Client: The target is a bacterial SnoaL-like domain-containing protein: MHQHSTAALDTALAYHRAWTGRDFDTAMRHVAGGIVCHAPAGRIDGADAFRAFMEPFSRILVGSAVLSAFGDATTALLMYDTETVPVPHAPAAEHLTVHDGRITQLRIIFDRTPFEQARTARDEGKL

The starting nanobody, numbered sequentially, is: QVQLVETGGGLVQPGGSLRLSCTASGFTGPVLASYWVRQAPGKGLEWLSEILESSNKTSYADSVKGRFTISRDNAKNTLYLQMNSLQPDDTAVYFCAKNVLLNEVLQRVRSYWGQGTQVTVSS

A model of the two together, with the target as the first chain:
Amino acid sequence: MHQHSTAALDTALAYHRAWTGRDFDTAMRHVAGGIVCHAPAGRIDGADAFRAFMEPFSRILVGSAVLSAFGDATTALLMYDTETVPVPHAPAAEHLTVHDGRITQLRIIFDRTPFEQARTARDEGKL
Amino acid sequence: QVQLVETGGGLVQPGGSLRLSCTASGFTGPVLASYWVRQAPGKGLEWLSEILESSNKTSYADSVKGRFTISRDNAKNTLYLQMNSLQPDDTAVYFCAKNVLLNEVLQRVRSYWGQGTQVTVSS
């Protein structure tokens, strides 16, 4: 990974800081209206649907830290740890495509299984 | 040493009101958000309300909108939750929490929680 231009990395880190700080109005300023997000459960199209997906996750976040972050003029890669209310250890990775200072495509990789298990337990009254 | 201490819980009749307080001390970095969470007997944690430090924007869970009000007094380092129109299903341990930025370079965030205060709504 080289470092001639880091415009996409700068955008990705500003977005990450805002959403992990629960400031989703600021986070959405870095997101294109036509964003395409690929999450483990499926594709999410458009900024409104993207916000509906991500903003609730920020509310369960009780800890986070970036492990590694790299990027160039158009692409960023972030790997980070999260701690959440239902899942105390939930690492994630993101591949972000940035155009004109806005994220146009985002691929999120994380293990859904612990979150699904926590949801099932809550539906049964165990959480 | 970071400490959050909740007070103001107790026994109240249905339709009654309580004000919870959360006094904070020992923070080592900027607070990003302050919020209330509750845990009813045998249930999971339920986020109720938050204030963002940077904008003073408040948000509420649908289950408490119109009945609960979050506020703070920065001079006293105290967060409040005014709870009106209480019903038996509001019975829970109520926790205050604050998310703190510990390291800007790593973007490290950590949540600190109080020990909780019991609220019981019963005839």
């Amino acid at each position: 990974m080289h470092q001639h231009s880091t415009a996409a990395l700068d955008t990705a880190l500003a977005y990450h800081r805002a959403w992990t700080g629960r400031d989703f109005d600021t986070a959405m300023r870095h997101v294109a209206g036509g964003i395409v997000c690929h999450a483990p459960a499926g594709r999410i199209d458009g900024a409104d649907a993207f916000r509906a997906f991500m903003e609730p996750f920020s509310r369960i976040l009780v800890g986070s830290a970036v492990l590694s972050a790299f990027g160039d003029a158009t692409t960023a890669l972030l790997m980070y740890d999260t701690e959440t209310v239902p899942v105390p250890h939930a690492p994630a990775a993101e591949h972000l495509t940035v155009h004109d200072g806005r994220i146009t495509q985002l691929r999120i990789i994380f293990d859904r299984t612990p979150f699904e298990q926590a949801r099932t337990a809550r539906d049964e009254g165990k959480l | 040493q970071v400490q959050l201490v909740e007070t103001g819980g107790g026994l109240v009749q249905p339709g009654g009101s309580l004000r919870l307080s959360c006094t904070a001390s020992g923070f080592t970095g900027p607070v990003l958000a302050s919020y209330w969470v509750r845990q009813a007997p045998g249930k999971g944690l339920e986020w109720l309300s938050e204030i963002l430090e940077s904008s003073n924007k408040t948000s509420y869970a649908d289950s408490v909108k119109g009945r609960f009000t979050i506020s703070r007094d920065n001079a006293k380092n105290t967060l409040y939750l005014q709870m009106n129109s209480l019903q038996p299903d509001d019975t829970a341990v109520y926790f205050c929490a604050k998310n703190v930025l510990l390291n800007e370079v790593l973007q490290r965030v950590r949540s600190y929680w109080g020990q909780g205060t019991q609220v019981t709504v019963s005839s």

How does it sit?

Consultant: Every structure and binding effect here is computed, not measured. The binder's CDR3 runs along a target strand, with Leu106, Val109 and Ser111 making backbone hydrogen bonds to target Val66, Ser64 and Val62. Binder Tyr35, Glu50 and Leu52 gather around target Arg22, while framework Leu45 and Trp47 rest against target Val85 and Arg59.

Client: The first trial puts tyrosine in place of Glu50, which forms a salt bridge from CDR2 to target Arg22. What happens?

Consultant: Predicted affinity decreases sharply, and no reliable pose emerges. Tyrosine removes the negative charge and adds bulk, either of which could unsettle the arginine's surroundings.

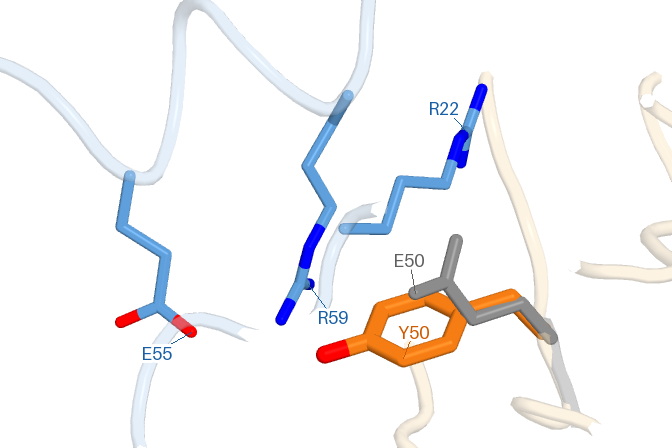
Tyrosine (orange) in place of Glu50 (gray), overlaid on the earlier pose near target Arg22, Glu55 and Arg59 (blue). Each close-up shows one of several predicted models, with close polar atoms joined by dashes; a bond that most other predictions lack is treated as absent in the text.

Client: What about aspartate in place of Glu50, with threonine in place of Leu106, whose backbone pairs with target Val66?

Consultant: That is predicted to improve binding greatly, and becomes the running best. The salt bridge and backbone bond persist, and binder Ala33 now touches target Arg22. The shorter acid may draw the arginine closer, and threonine suits extended strands, but neither change can be credited alone.

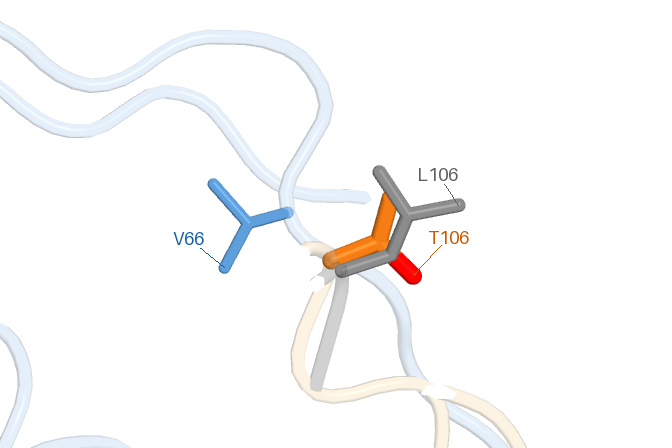
Threonine in place of Leu106, beside target Val66.

Client: Next come proline in place of Arg108, which touches target Ala65, and leucine in place of Val109, the backbone partner of target Ser64.

Consultant: Together they are predicted to impair binding severely, leaving the binder's placement uncertain. Proline lacks an amide hydrogen and restricts the backbone, so it may distort the paired strand, though leucine could also contribute.

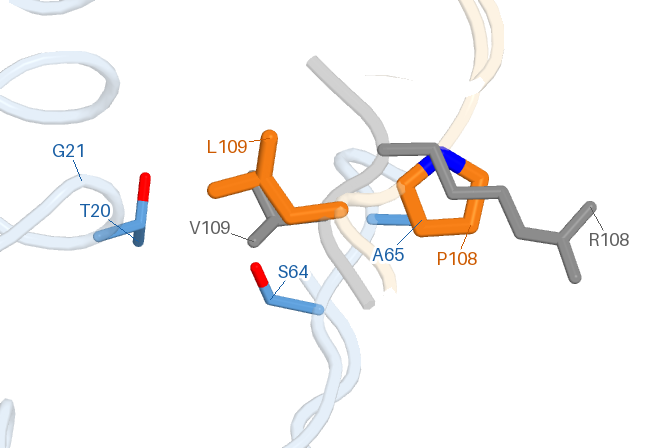
Proline in place of Arg108 and leucine in place of Val109, overlaid on the earlier pose near target Ser64 and Ala65.

Client: And tyrosine in place of Asp50, with asparagine in place of Lys57? The old residues form salt bridges with target Arg22 and Asp25, respectively.

Consultant: There is a large decrease in predicted affinity, with no dependable pose. Removing both CDR2 charges is a plausible cause, and this echoes the earlier result with tyrosine at 50.

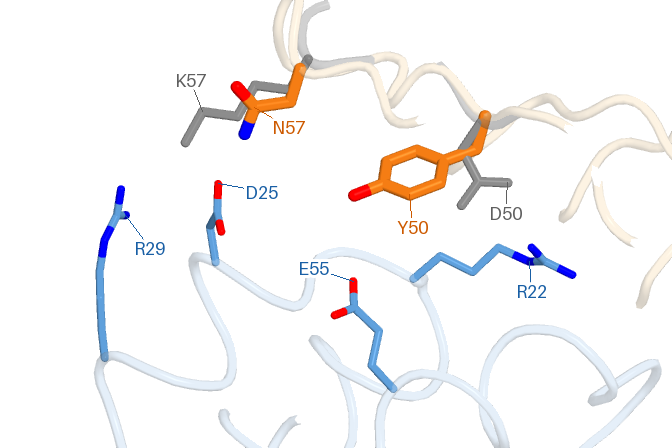
Tyrosine in place of Asp50 and asparagine in place of Lys57, overlaid on the earlier pose near target Arg22 and Asp25.

Client: Take isoleucine in place of Val31, which has no steady target contact, and leucine in place of Gln107, which hydrogen-bonds to the backbone of target Leu13 and Arg17.

Consultant: Predicted affinity increases, and both changes carry forward. Ile31 still has no steady contact, while Leu107 lies against target Arg17 and Val66. Nonpolar packing between helix and strand may outweigh the lost hydrogen bonds, including one from binder Tyr35 to target Arg22, although the trial doesn't isolate leucine.

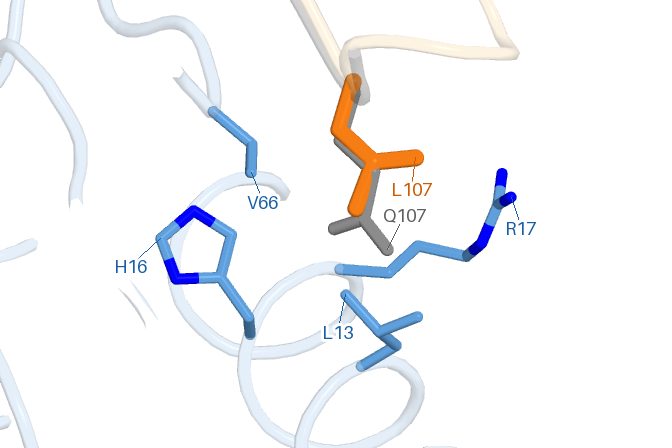
Leucine in place of Gln107, among target Leu13, His16, Arg17 and Val66.

Client: How about glycine in place of that Leu107, plus serine in place of Ala33, the CDR1 residue touching target Arg22?

Consultant: Predicted affinity decreases steeply, and the complex has no clear arrangement. Glycine removes the packing side chain and probably loosens the strand, while serine's share is unknown.

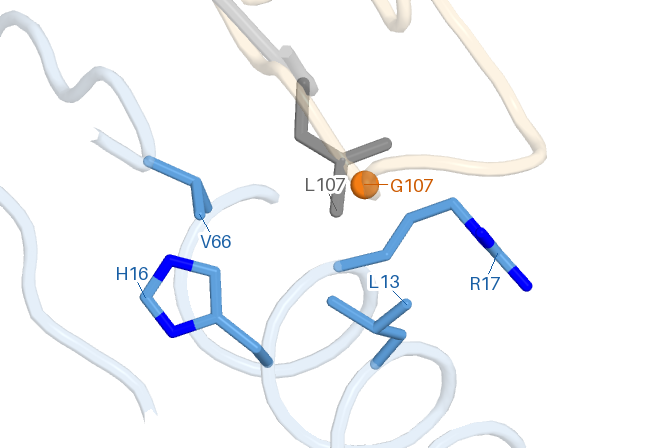
Glycine in place of Leu107, near target His16, Arg17 and Val66.

Client: Another trial has valine in place of Thr106 and tryptophan in place of Ser111. Their backbones pair with target Val66 and Val62, and the serine's hydroxyl also bonds to the Val62 backbone.

Consultant: The pair is predicted to impair binding heavily, with no trustworthy pose. Valine resembles threonine in shape, so crowding by the large tryptophan ring seems the likelier cause.

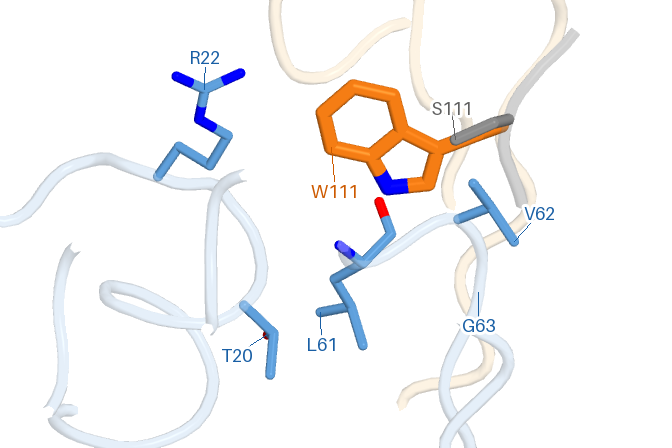
Tryptophan in place of Ser111, near target Leu61, Val62 and Gly63.

Client: What of glutamate in place of Ala33, against target Arg22, with leucine in place of Thr106, opposite target Val66?

Consultant: Predicted affinity decreases greatly, and no convincing pose remains. An acid beside arginine looks attractive, but there may be room only for something small. Restoring leucine at 106 could also cost something.

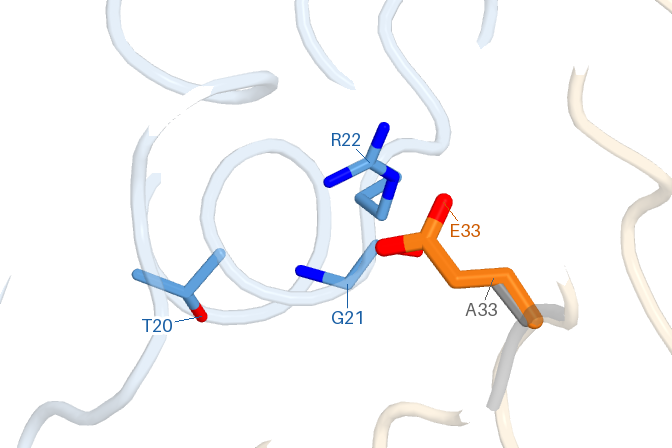
Glutamate in place of Ala33, overlaid on the earlier pose near target Gly21 and Arg22.

Client: And tryptophan in place of Leu52 alone? That CDR2 leucine touches target Arg22 and Asp23.

Consultant: It is predicted to impair binding markedly. Tryptophan keeps both contacts and adds a hydrogen bond to the Arg22 backbone. Elsewhere, binder Lys57 stops packing against target Asp25, and the hydroxyl of binder Ser111 switches from target Val62 to Leu61. The ring may nudge the binder out of position, but the contacts don't explain so large a loss.

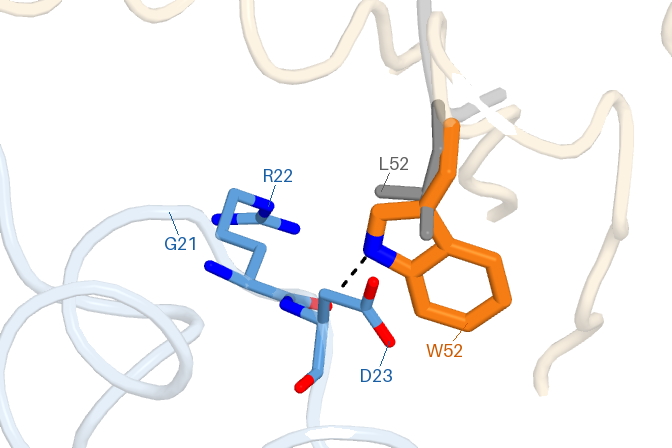
Tryptophan in place of Leu52, beside target Arg22 and Asp23.

Client: Next is lysine in place of Asn99, a CDR3 residue that only grazes target Thr20, Arg22 and Leu61.

Consultant: Predicted affinity increases, making this the running best. Lys99 hydrogen-bonds to the backbone of target Thr20 and Leu61 and lies along Arg22. Its reach to those carbonyls apparently outweighs the neighboring positive charge. It also seems to offset the loss of binder Leu52's contact with target Arg22 and of binder Ser111's hydroxyl bond to target Val62.

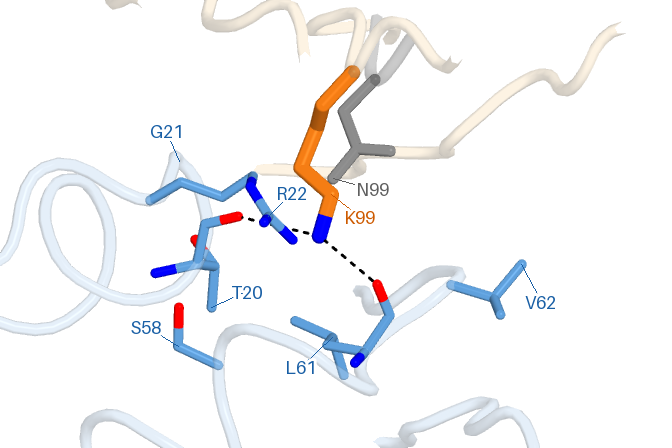
Lysine in place of Asn99, among target Thr20, Arg22 and Leu61.

Client: What does arginine in place of Ser111 do? The serine still sits against target Val62 and pairs with its backbone.

Consultant: It brings a steep decrease in predicted affinity, without a settled pose. The closely paired backbones probably leave too little space for a long side chain.

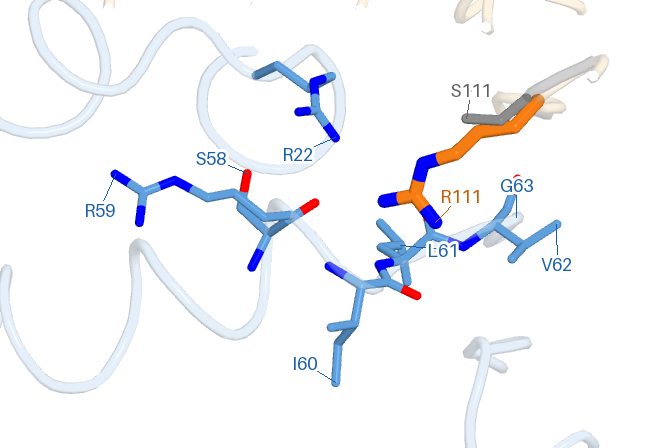
Arginine in place of Ser111, overlaid on the earlier pose near target Arg22, Leu61 and Val62.

Client: Consider serine in place of Ala33 and histidine in place of Tyr35. Both old residues touch target Arg22.

Consultant: These changes are predicted to impair binding severely, and the binder cannot be placed reliably. A more polar residue at 33 and a smaller ring at 35 may cradle the arginine less well, though their effects can't be separated.

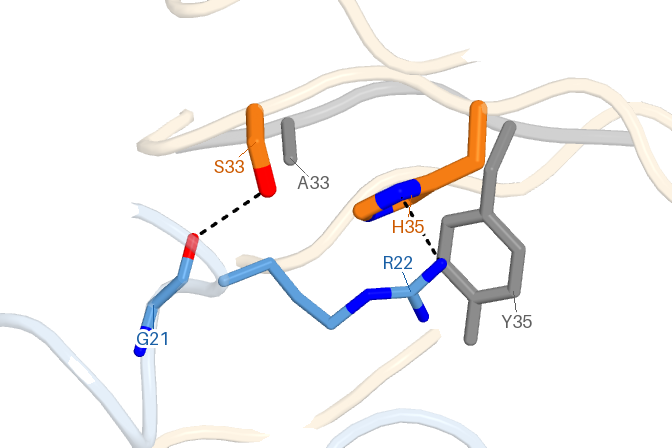
Serine in place of Ala33 and histidine in place of Tyr35, near target Gly21 and Arg22.

Client: How about asparagine in place of both Arg108 and Arg110? The former touches target Ala65, and the latter forms a salt bridge with target Glu83.

Consultant: Predicted affinity decreases sharply. Asn108 still touches Ala65, but Asn110 merely brushes target Val62 and Gly63. The missing salt bridge is the likeliest reason, though both residues change together.

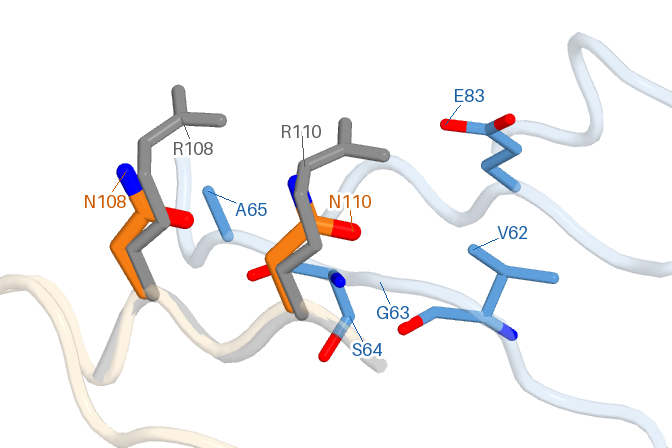
Asparagine in place of Arg108 and Arg110, near target Val62, Ala65 and Glu83.

Client: And glutamate in place of Leu52, which now rests against target Asp23?

Consultant: The decrease in predicted affinity is large. Glu52 does form a salt bridge with target Arg22, but binder Tyr35 leaves that arginine, binder Lys99 loses its bond to target Thr20, and binder Leu45 parts from target Val85. The new attraction seems to rearrange the interface at its neighbors' expense.

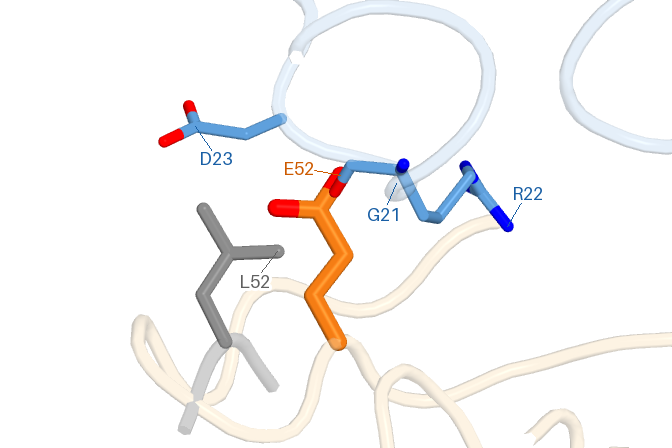
Glutamate in place of Leu52, beside target Arg22 and Asp23.

Client: What happens with isoleucine in place of Ser111, the partner of target Val62?

Consultant: It is predicted to impair binding greatly, with no credible pose. Isoleucine generally favors strands, yet it fares like arginine and the variant containing tryptophan, suggesting that size is the shared problem.

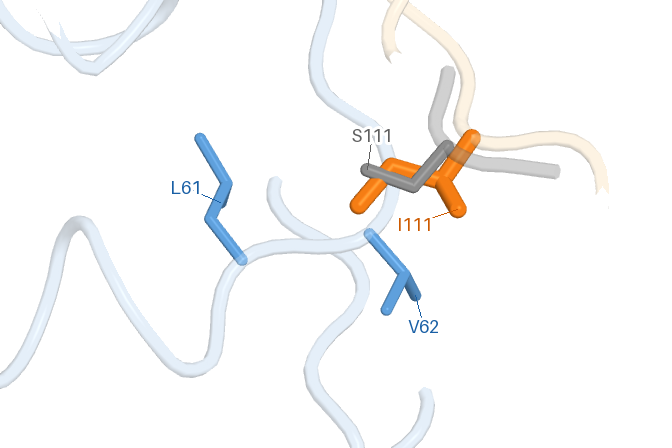
Isoleucine in place of Ser111, beside target Leu61 and Val62.

Client: Take glutamate in place of Asp50, salt-bridged to target Arg22, and leucine in place of Lys99, bonded to target Thr20 and Leu61.

Consultant: Predicted affinity is essentially unchanged, so the running best stays. Glu50 keeps the salt bridge, Leu99 lies against target Gly21 and Arg22, and binder Tyr35 regains its hydrogen bond to that arginine. Added packing and less charge repulsion may balance the loss of lysine's bonds.

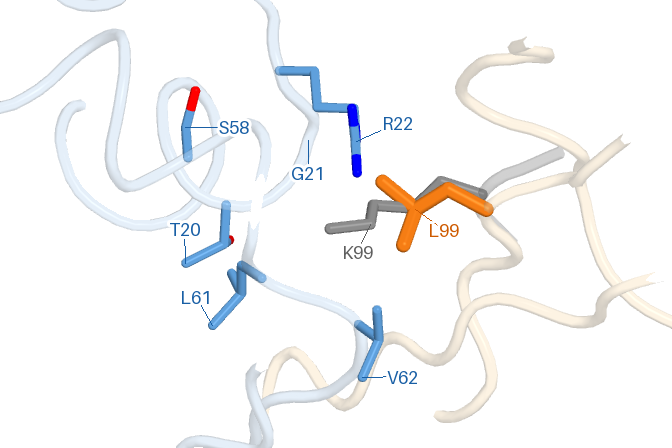
Leucine in place of Lys99, among target Thr20, Gly21, Arg22 and Leu61.

Client: What about histidine in place of Leu32, which touches target Gly21, and methionine in place of Leu107, now against target His16, Arg17 and Val66?

Consultant: They are predicted to impair binding heavily. His32 still touches Gly21, and Met107 trades target His16 for Leu13 while keeping the others. Histidine's polarity or methionine's flexibility might matter, but such similar contacts leave the loss largely unexplained.

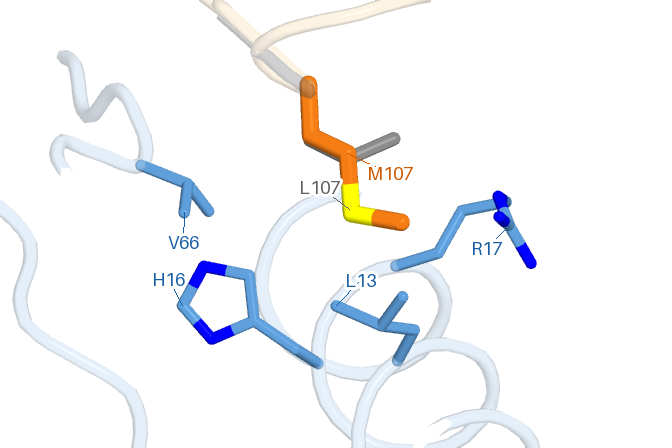
Methionine in place of Leu107, among target Leu13, His16, Arg17 and Val66.

Client: Which design comes out best overall?

Consultant: The one carrying Ile31, Asp50, Lys99, Thr106 and Leu107, with a confidently modelled interface and predicted affinity far above that of the starting design: QVQLVETGGGLVQPGGSLRLSCTASGFTGPILASYWVRQAPGKGLEWLSDILESSNKTSYADSVKGRFTISRDNAKNTLYLQMNSLQPDDTAVYFCAKKVLLNEVTLRVRSYWGQGTQVTVSS

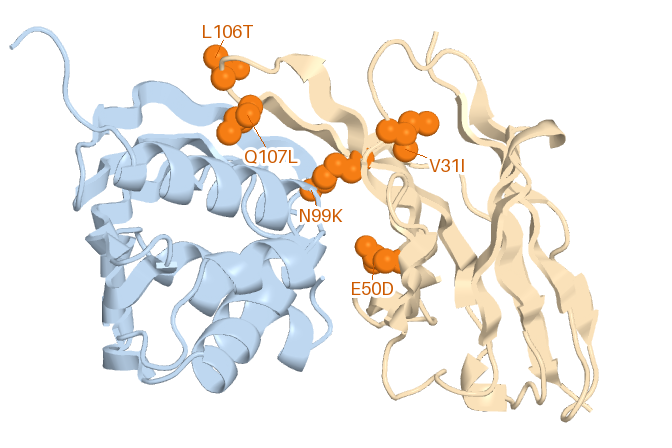
The whole final complex, with the target pale blue, the binder pale orange and side chains that differ from the start as orange spheres.

Client: So what does this target want from a binder?

Consultant: The predictions favor a CDR3 strand whose backbone at 106, 109 and 111 pairs with target Val66, Ser64 and Val62. Along it, they favor threonine at 106, leucine at 107 between the target's helix and strand, arginine at 110 to reach target Glu83, and a small serine at 111.

Around target Arg22, they favor an acid at binder position 50, a small alanine at 33 and tyrosine at 35, flanked by leucines at 32 and 52 and by Lys57 pairing with target Asp25. At 99, lysine reaching the target's backbone is favored, although leucine does about as well alongside glutamate at 50. Many of these preferences come from paired changes, so they are less certain than those at 52 and 111.

The predictions argue against tyrosine at 50, bulk at 111, tryptophan or glutamate at 52 and, more tentatively, proline or glycine within the strand. They also caution against adding a salt bridge where it displaces the contacts around it.